# An antibody Fv against a Ruminococcus DUF5085 family protein

The surface covered by this antibody was built around a target helix with exposed hydrophobic side chains, flanked by strands and acidic loops. The target was a DUF5085 family protein from Ruminococcus, possibly a single domain of it. All structures and outcomes here were computed, so every binding effect should be read as a prediction.

Target sequence: MQITEHQSIHIDNLISYNTNIRYSDILKLTHYISDNIKVLDLTQKDKIIFSEKNHLPDDTVNVNILIPVNEIIPKCEEFDYRPVFHLDNAVIIRHEGNWTEIHNTETVLHEFIENNNFKTVTSSYYIVVRNGNSNSEDCIIDICIGVEAQSHR

Starting Fv: VH: QVQLVQSGAEMKKPGSSVKVSCKASGGSFNIGFMDWVRQAPGQGLEWMGGINLFRGRTKYAEKFQGRLTITADRATNTAYMELSSLRFEDTAIYYCARRSTDLPRAGALAYWGQGTLVTVSS VL: DIVMTQSPLSLPVTPGEPASISCRSNQSYLYDSGYPNLNWYLQRPGQSPQVLIYFIDWRLPGVPDRFSGSGSGTDFTLKISRVEAEDVGVYYCMQTSQYPYTFGPGTKVDIK

A model of the two together, with the target as the first chain:
Amino acid sequence: MQITEHQSIHIDNLISYNTNIRYSDILKLTHYISDNIKVLDLTQKDKIIFSEKNHLPDDTVNVNILIPVNEIIPKCEEFDYRPVFHLDNAVIIRHEGNWTEIHNTETVLHEFIENNNFKTVTSSYYIVVRNGNSNSEDCIIDICIGVEAQSHR
Amino acid sequence: QVQLVQSGAEMKKPGSSVKVSCKASGGSFNIGFMDWVRQAPGQGLEWMGGINLFRGRTKYAEKFQGRLTITADRATNTAYMELSSLRFEDTAIYYCARRSTDLPRAGALAYWGQGTLVTVSS
Amino acid sequence: DIVMTQSPLSLPVTPGEPASISCRSNQSYLYDSGYPNLNWYLQRPGQSPQVLIYFIDWRLPGVPDRFSGSGSGTDFTLKISRVEAEDVGVYYCMQTSQYPYTFGPGTKVDIK
Repeated sequence: MQITEHQSIHIDNLISYNTNIRYSDILKLTHYISDNIKVLDLTQKDKIIFSEKNHLPDDTVNVNILIPVNEIIPKCEEFDYRPVFHLDNAVIIRHEGNWTEIHNTETVLHEFIENNNFKTVTSSYYIVVRNGNSNSEDCIIDICIGVEAQSHR
Repeated sequence: QVQLVQSGAEMKKPGSSVKVSCKASGGSFNIGFMDWVRQAPGQGLEWMGGINLFRGRTKYAEKFQGRLTITADRATNTAYMELSSLRFEDTAIYYCARRSTDLPRAGALAYWGQGTLVTVSS
Repeated sequence: DIVMTQSPLSLPVTPGEPASISCRSNQSYLYDSGYPNLNWYLQRPGQSPQVLIYFIDWRLPGVPDRFSGSGSGTDFTLKISRVEAEDVGVYYCMQTSQYPYTFGPGTKVDIK
């Protein structure tokens, strides 16, 4: 399993959506949102990014979902506009397989960070490279954590 | 909470036109869609077309292309449909319906007007 | 155009018993996902339609959990686990995956 370092991520023009969802349903939710971007007369121009804000009872999580789109969008009560998503210096691991196993992959990333004495400056971001099927199988998710730049090390 | 209030019933002759209004209150209209759905007596629901309330872009079912015009006035939060060259078979209840702005539900017609009966008779 | 069909068109029920309504499309309208944008509506007598379920199987807030949706591909089902008197009306499926959006013909649920 390969971890990449020193990655820069920059995506412009995003819809920001917050909701509570059962953890097992996050990918299904991102899929529904992606399809409904078309229903809203918009085009998704890059991968969906999500992050977890709070864990709640009954395996529920508060999530923020970022959807890169082709047009500037006015704000409304249900979602907001975000001009940019940017990580300057990220460590990234790719998860391939079943969504239910994502914690195993994330543990590997956190161990790498600890073993190499990186200082994290962001929480985990999840980039949906491939959503997978209806059972959340065959997904590809990049797990990204921003870290401080290390001078001359 | 979004509420949709439509204009009153209309009696029309064949060959004339009808314009039905749909005034929305509550919620945001900065990014949303208003659709028009009709229901002939004893029949099912038929989607006619819709308008992107922010962009003004319209879509029409092919059978109404050339006869149906959907417009919106964001200053008054009111959408309109105008159906021309009326026929007896255009007798129906005409509904406006607003799509949900909650992203996972945006394909659902979440809020409906009370309906406007348009009767076409000689 | 996507043609939606429903079966049965008329469904007499006894209160407290289950009911099941089938909806089928004449062709697949899947994009990349395998999940068509399929919704279910109830129109009670003399009322405007109301949405019950979006995206095959997600209930809107406030919809009783006796209503459930399922399906994939071209075949979809709405189930009512225990029919109540207030469930009388006409049930429509609707696809919003491709223009023009289309409804099924409706299934009238009525008390025996």

Numbering runs sequentially along each chain, without an antibody scheme. Each step was compared with the working design, the best so far, which was initially the starting Fv.

## The end of the helix and heavy CDR-H3

Step 1 made the replacement heavy Phe33→Trp, where the phenyl ring had rested on target Leu40 and Asp41. The calculation had no real preference, and Phe stayed. Trp gave up that packing for a hydrogen bond to the target Val39 backbone, apparently an even trade.

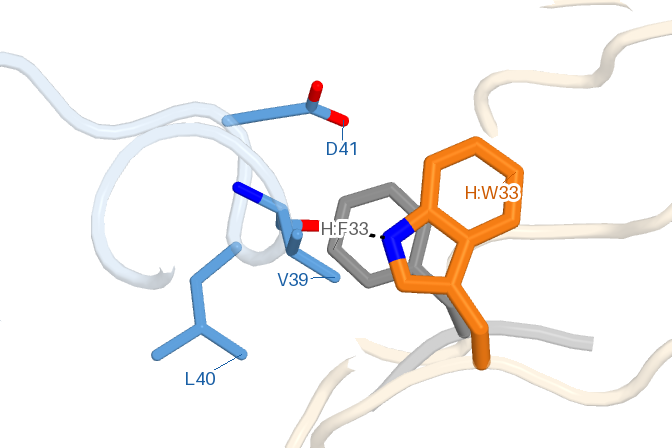
Heavy Phe33→Trp near target Val39, Leu40 and Asp41, with the old side chain gray, the new one orange and target residues blue. These views use one predicted model apiece and draw its polar contacts as dashes; a bond that most other predictions lack is treated as absent in the text.

Step 2 combined heavy Asp102→Glu, heavy Ala106→Asp and light Ser33→Leu. Asp102 had hydrogen-bonded to target Tyr17, Ala106 had touched target Asn36 and Leu40, and Ser33 had hydrogen-bonded to target His31. The calculation strongly disfavored the set and gave no reliable complex. Burying a carboxylate beside Leu40 could have been costly, though no replacement was tested alone.

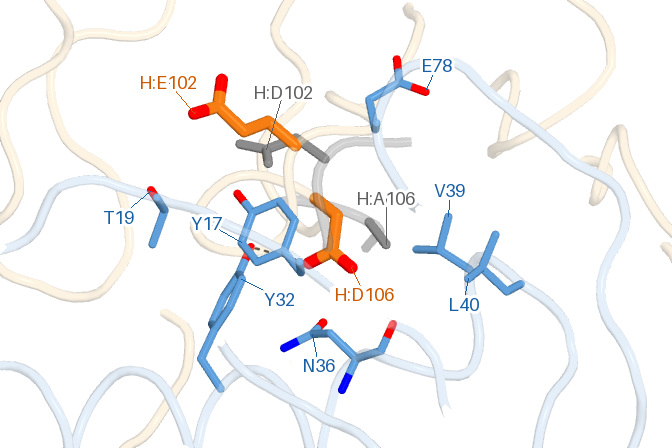
Heavy Ala106→Asp and Asp102→Glu, with target Tyr17, Asn36, Leu40 and Glu78 among the residues shown.

Step 3 tried heavy Leu103→Tyr alone. The leucine had nestled against target Tyr17, Ile33 and Phe79, its backbone bonded to target Asn36. This was heavily disfavored, and the model could not place the antibody with confidence. The hydrophobic pocket probably lacked room for a long, rigid phenol.

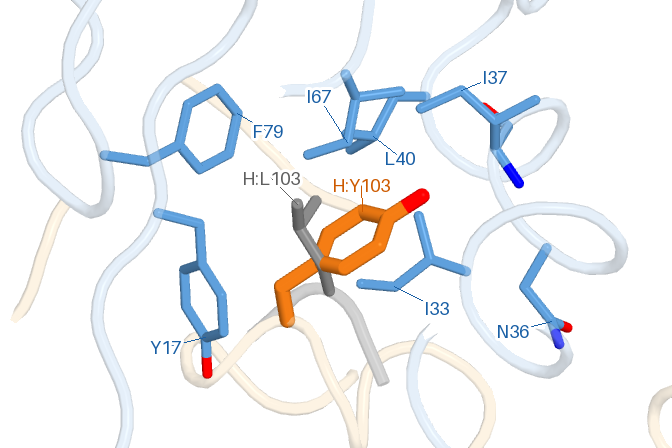
Heavy Leu103→Tyr among target Tyr17, Ile33, Leu40 and Phe79.

Step 4 brought heavy Thr101→Tyr, Pro104→Thr and Ala106→Ile, plus light Tyr35→Asn. In that order, the old residues had met target Glu78; Tyr17, Leu29, Ile33 and Asn36; Asn36 and Leu40; and His31, Tyr32 and Ser134. The result was a draw, so nothing was kept. Heavy Ile106 spread across target Tyr32, Asn36, Val39 and Leu40, and heavy Tyr101 reached target Leu40 and Phe79. However, heavy Thr104 lost target Ile33 and Asn36, while light Asn35 only grazed target Asp35. Gains and losses may have cancelled.

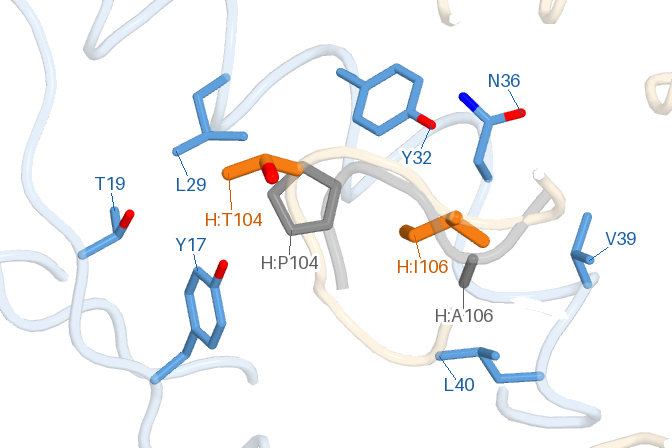
Heavy Ala106→Ile and Pro104→Thr beside target Tyr17, Leu29, Tyr32, Val39 and Leu40.

## The acidic loops

Step 5 made heavy Arg55→Lys, Arg57→Thr and Arg105→Tyr. Arg55 had formed a salt bridge with target Glu71, Arg57 had paired with target Asp41 and Glu71, and Arg105 had brushed target Asn36. The calculation neither favored nor disfavored the set, and the working design stood. Lys55 kept the Glu71 bridge, Thr57 hydrogen-bonded to Asp41, and Tyr105 stayed peripheral. Retaining polar partners for both acids may have been enough.

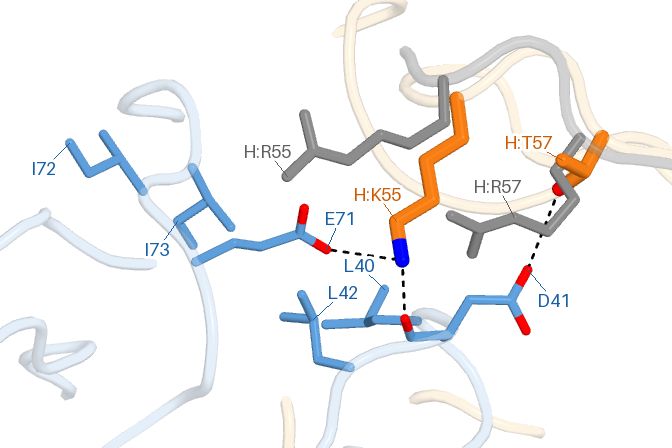
Heavy Arg55→Lys and Arg57→Thr facing target Asp41, Glu71 and Ile72.

Step 6 tested heavy Thr101→Lys, removing a hydroxyl at a position hydrogen-bonded to target Glu78. The outcome was essentially unchanged, and Thr remained. Lys lay against Glu78 and formed a salt bridge with target Glu77. Water competes for exposed charges, which may explain why the exchange brought no benefit.

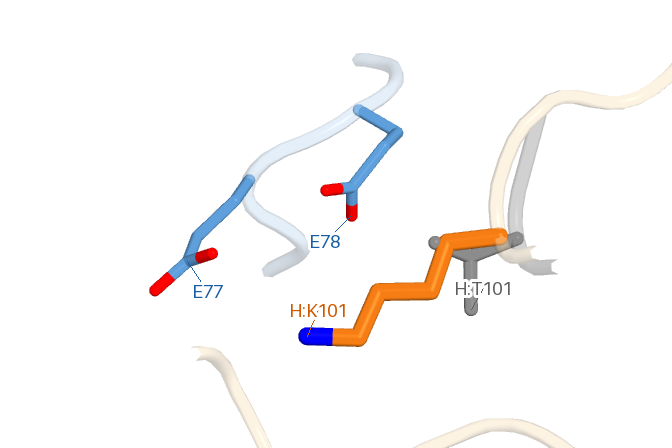
Heavy Thr101→Lys next to target Glu77 and Glu78.

Step 7 joined heavy Phe33→Ser, Arg55→Met, Arg57→Tyr and Thr101→His. Phe33 had covered target Leu40 and Asp41, the arginines had paired with target Glu71 and Asp41, and Thr101 had bonded to target Glu78. The combination was sharply disfavored, with no dependable binding geometry. Unlike step 5, it left neither 55 nor 57 positively charged, a plausible but unisolated cause.

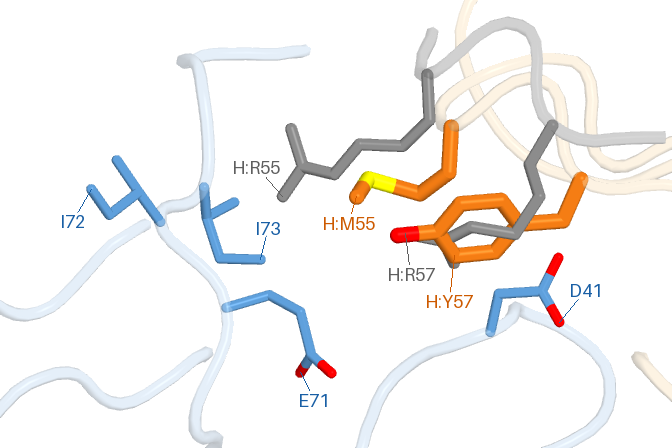
Heavy Arg55→Met and Arg57→Tyr near target Asp41, Glu71, Ile72 and Ile73.

## The pocket and the light-chain edge

Step 8 put heavy Leu103→Phe together with light Tyr35→Gly and Tyr99→Pro. Leu103 had occupied the target Tyr17/Ile33/Phe79 pocket, Tyr35 had leaned on target His31, Tyr32 and Ser134, and Tyr99 had skimmed target Val39. The calculation disfavored this by a wide margin and left the placement uncertain. Another aromatic at 103 echoed step 3, although the light-chain replacements could also have contributed.

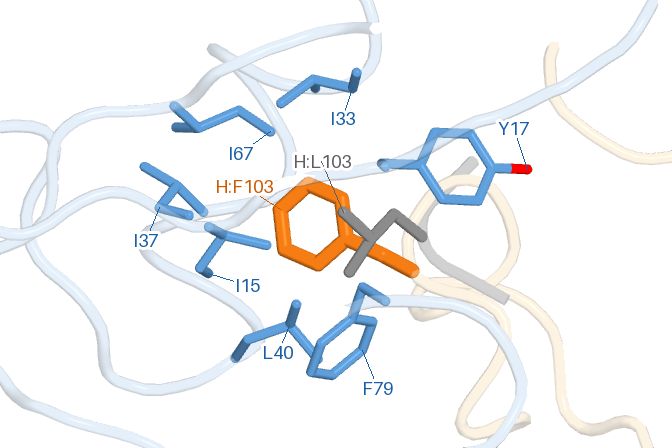
Heavy Leu103→Phe surrounded by target residues including Tyr17, Ile33, Ile37 and Phe79.

Step 9 comprised heavy Asn30→Leu, Phe54→Leu and Arg99→Ile, with light Tyr35→Thr. Asn30 had grazed target Pro74, Phe54 had packed on it, Arg99 had bonded to the target Val39 backbone, and Tyr35 had contacted target His31, Tyr32 and Ser134. The set was plainly disfavored. Both leucines packed on Pro74 and Ile99 touched Val39, but the Val39 hydrogen bond vanished and Thr35 made only glancing contacts. Those losses, with looser contacts at heavy 103 and 104, may have outweighed the new packing.

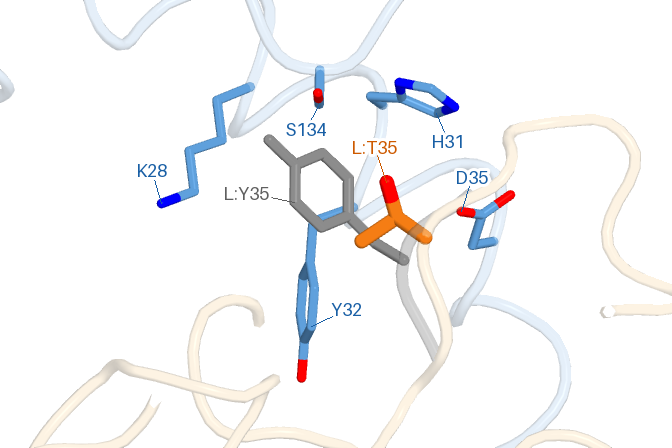
Light Tyr35→Thr near target Lys28, His31, Tyr32, Asp35 and Ser134.

## The tip of CDR-H3 and the strands

Step 10 made heavy Phe33→Ser, Asp102→Glu, Leu103→Gln and Gly107→Thr. Phe33 had touched target Leu40 and Asp41, Asp102 and Leu103 had both engaged target Tyr17, and Gly107 had hovered near target Asn36 and Val39. The calculation rated it level with the working design, which was retained. The antibody shifted: Ser33 had no consistent contact, Glu102 and Gln103 only brushed the target, and Thr107 packed on Asn36 and bonded to target Tyr32 through its backbone. The new placement may have compensated. Evidently Ser33 and Glu102, both in earlier disfavored sets, could be tolerated.

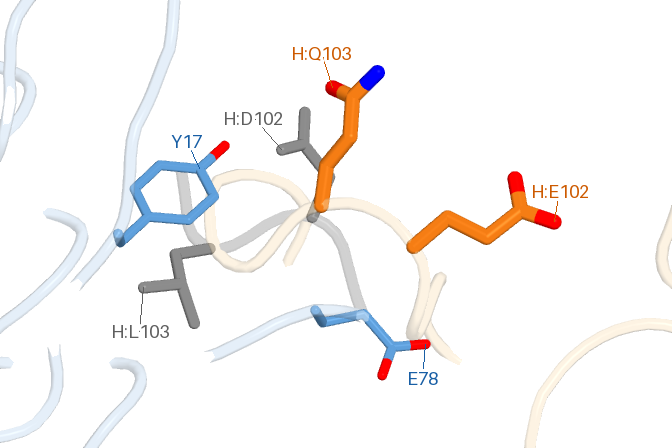
Heavy Leu103→Gln and Asp102→Glu near target Tyr17 and Glu78, with the old binder laid onto the new pose.

Step 11 introduced heavy Phe33→Tyr, Leu103→Pro and Pro104→Arg. Phe33 had lain on target Leu40 and Asp41, Leu103 on target Tyr17, Ile33 and Phe79, and Pro104 on target Tyr17, Leu29 and Ile33. Favored by the calculation, this became the working design. Tyr33 packed on target Val39, and compact Pro103 fitted against target Tyr17, Leu40 and Phe79. Arg104 stretched along target Tyr17, Ile21 and Leu29 to hydrogen-bond with target Thr19 and the Asn20 backbone. A long hydrocarbon stem with a polar tip seemed suited to that route, though the three replacements shared the credit.

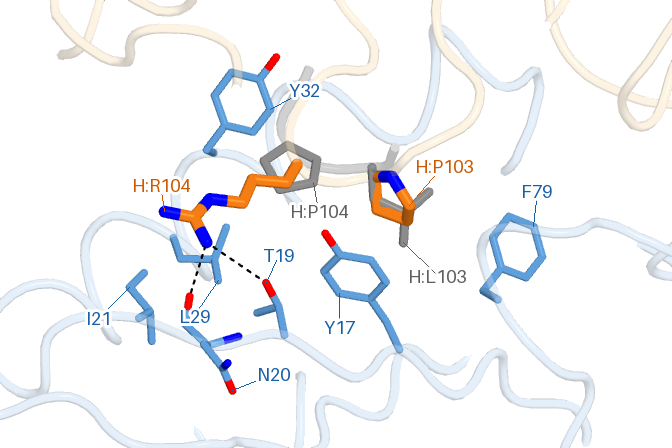
Heavy Leu103→Pro and Pro104→Arg against target Tyr17, Thr19, Asn20, Ile21, Leu29 and Phe79.

## The helix face and its surroundings

Step 12 was the single replacement heavy Ala106→Leu. Alanine now touched target Val39 and Leu40, with a backbone hydrogen bond to target Tyr32. The calculation favored leucine, which was carried forward. It preserved those contacts and added packing on target Tyr32 and Asn36, probably filling space that a methyl group had left empty. Elsewhere, heavy Tyr33 gained a hydrogen bond to target Asp41, while heavy Arg55 lost a salt bridge to it.

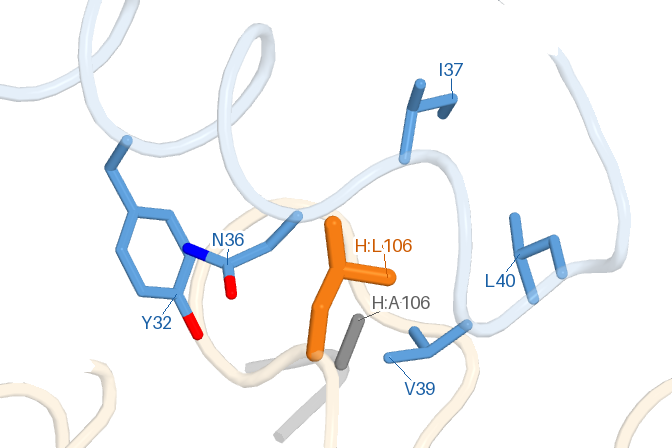
Heavy Ala106→Leu against target Tyr32, Asn36, Ile37, Val39 and Leu40.

Step 13 tried heavy Leu106→Phe and Gly107→His with light Asp57→Tyr. Leu106 had covered the helix face just described, Gly107 had grazed target Val39, and Asp57 had formed a salt bridge with target Lys28. These were disfavored and dropped. Phe106 reached target Ile37 but stopped packing on target Tyr32, His107 made little contact, and Tyr57 found no stable partner. The lost charge pair or crowding at the helix could explain the decline.

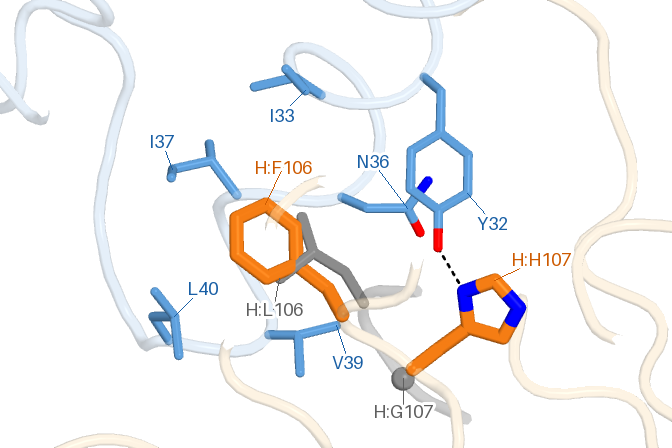
Heavy Leu106→Phe and Gly107→His near target Tyr32, Asn36, Ile37, Val39 and Leu40.

Step 14 combined heavy Phe54→Lys, Arg99→Phe and Ala108→Tyr with light Gln98→Glu. Phe54 had packed on target Pro74, Arg99 by now only skimmed target Val39, and the other two had no lasting contacts. The calculation favored the set, and all four were kept. Lys54 formed a salt bridge with target Glu71, Phe99 packed on Val39, Tyr108 brushed target Tyr32, and Glu98 stayed clear. Light Trp58 also gained a hydrogen bond to target Asp25. Better matching of charge and hydrophobicity was a likely reason, but no replacement was isolated.

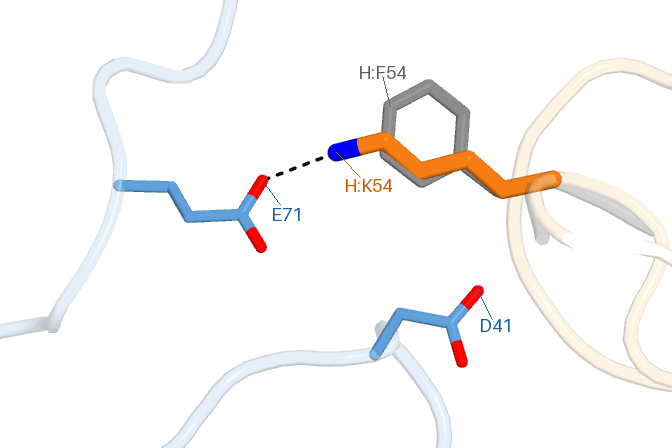
Heavy Phe54→Lys near target Asp41 and Glu71, with the old binder laid onto the new pose.

## The complete interface

The best design overall carried the replacements from steps 11, 12 and 14. The calculation strongly favored it over the start and modeled its interface with confidence.

Final Fv: VH: QVQLVQSGAEMKKPGSSVKVSCKASGGSFNIGYMDWVRQAPGQGLEWMGGINLKRGRTKYAEKFQGRLTITADRATNTAYMELSSLRFEDTAIYYCARFSTDPRRLGYLAYWGQGTLVTVSS VL: DIVMTQSPLSLPVTPGEPASISCRSNQSYLYDSGYPNLNWYLQRPGQSPQVLIYFIDWRLPGVPDRFSGSGSGTDFTLKISRVEAEDVGVYYCMQTSEYPYTFGPGTKVDIK

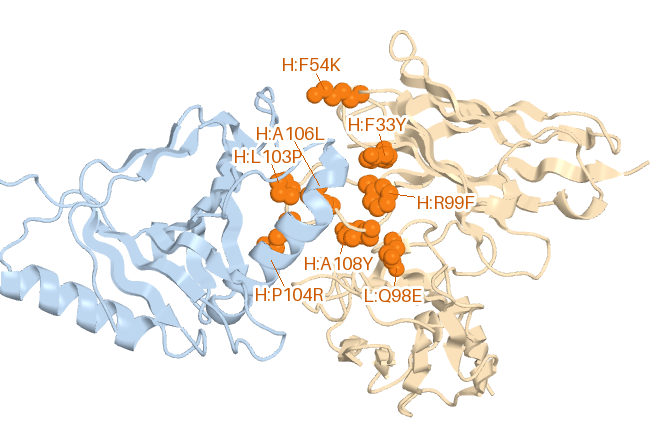
The final complex, with the target pale blue, the binder pale orange and side chains differing from the start as orange spheres.

On this target, the predictions favored a hydrophobic center built on heavy CDR-H3. Leucine at heavy 106, against the target helix around Val39 and Leu40, was the only gain traced to a single replacement. The favored combinations placed compact Pro103 by target Tyr17, Ile33 and Phe79, long Arg104 toward target Thr19 and Asn20, and aromatics at heavy 33 and 99 on target Val39.

Around that center, the favored design had positive charges at heavy 54 and 55 for target Glu71, and hydrogen-bonding side chains at heavy 52, 101 and 102 for target Asp41, Glu78 and Tyr17. It also kept light Asp57 opposite target Lys28, with light Tyr35, Phe55 and Trp58 along the helix.

The clearest thing to avoid was tyrosine at heavy 103. With less certainty, since they came in combinations, the predictions also argued against Phe at heavy 103, Asp at heavy 106, losing both positive charges at heavy 55 and 57, and removing the acid at light 57.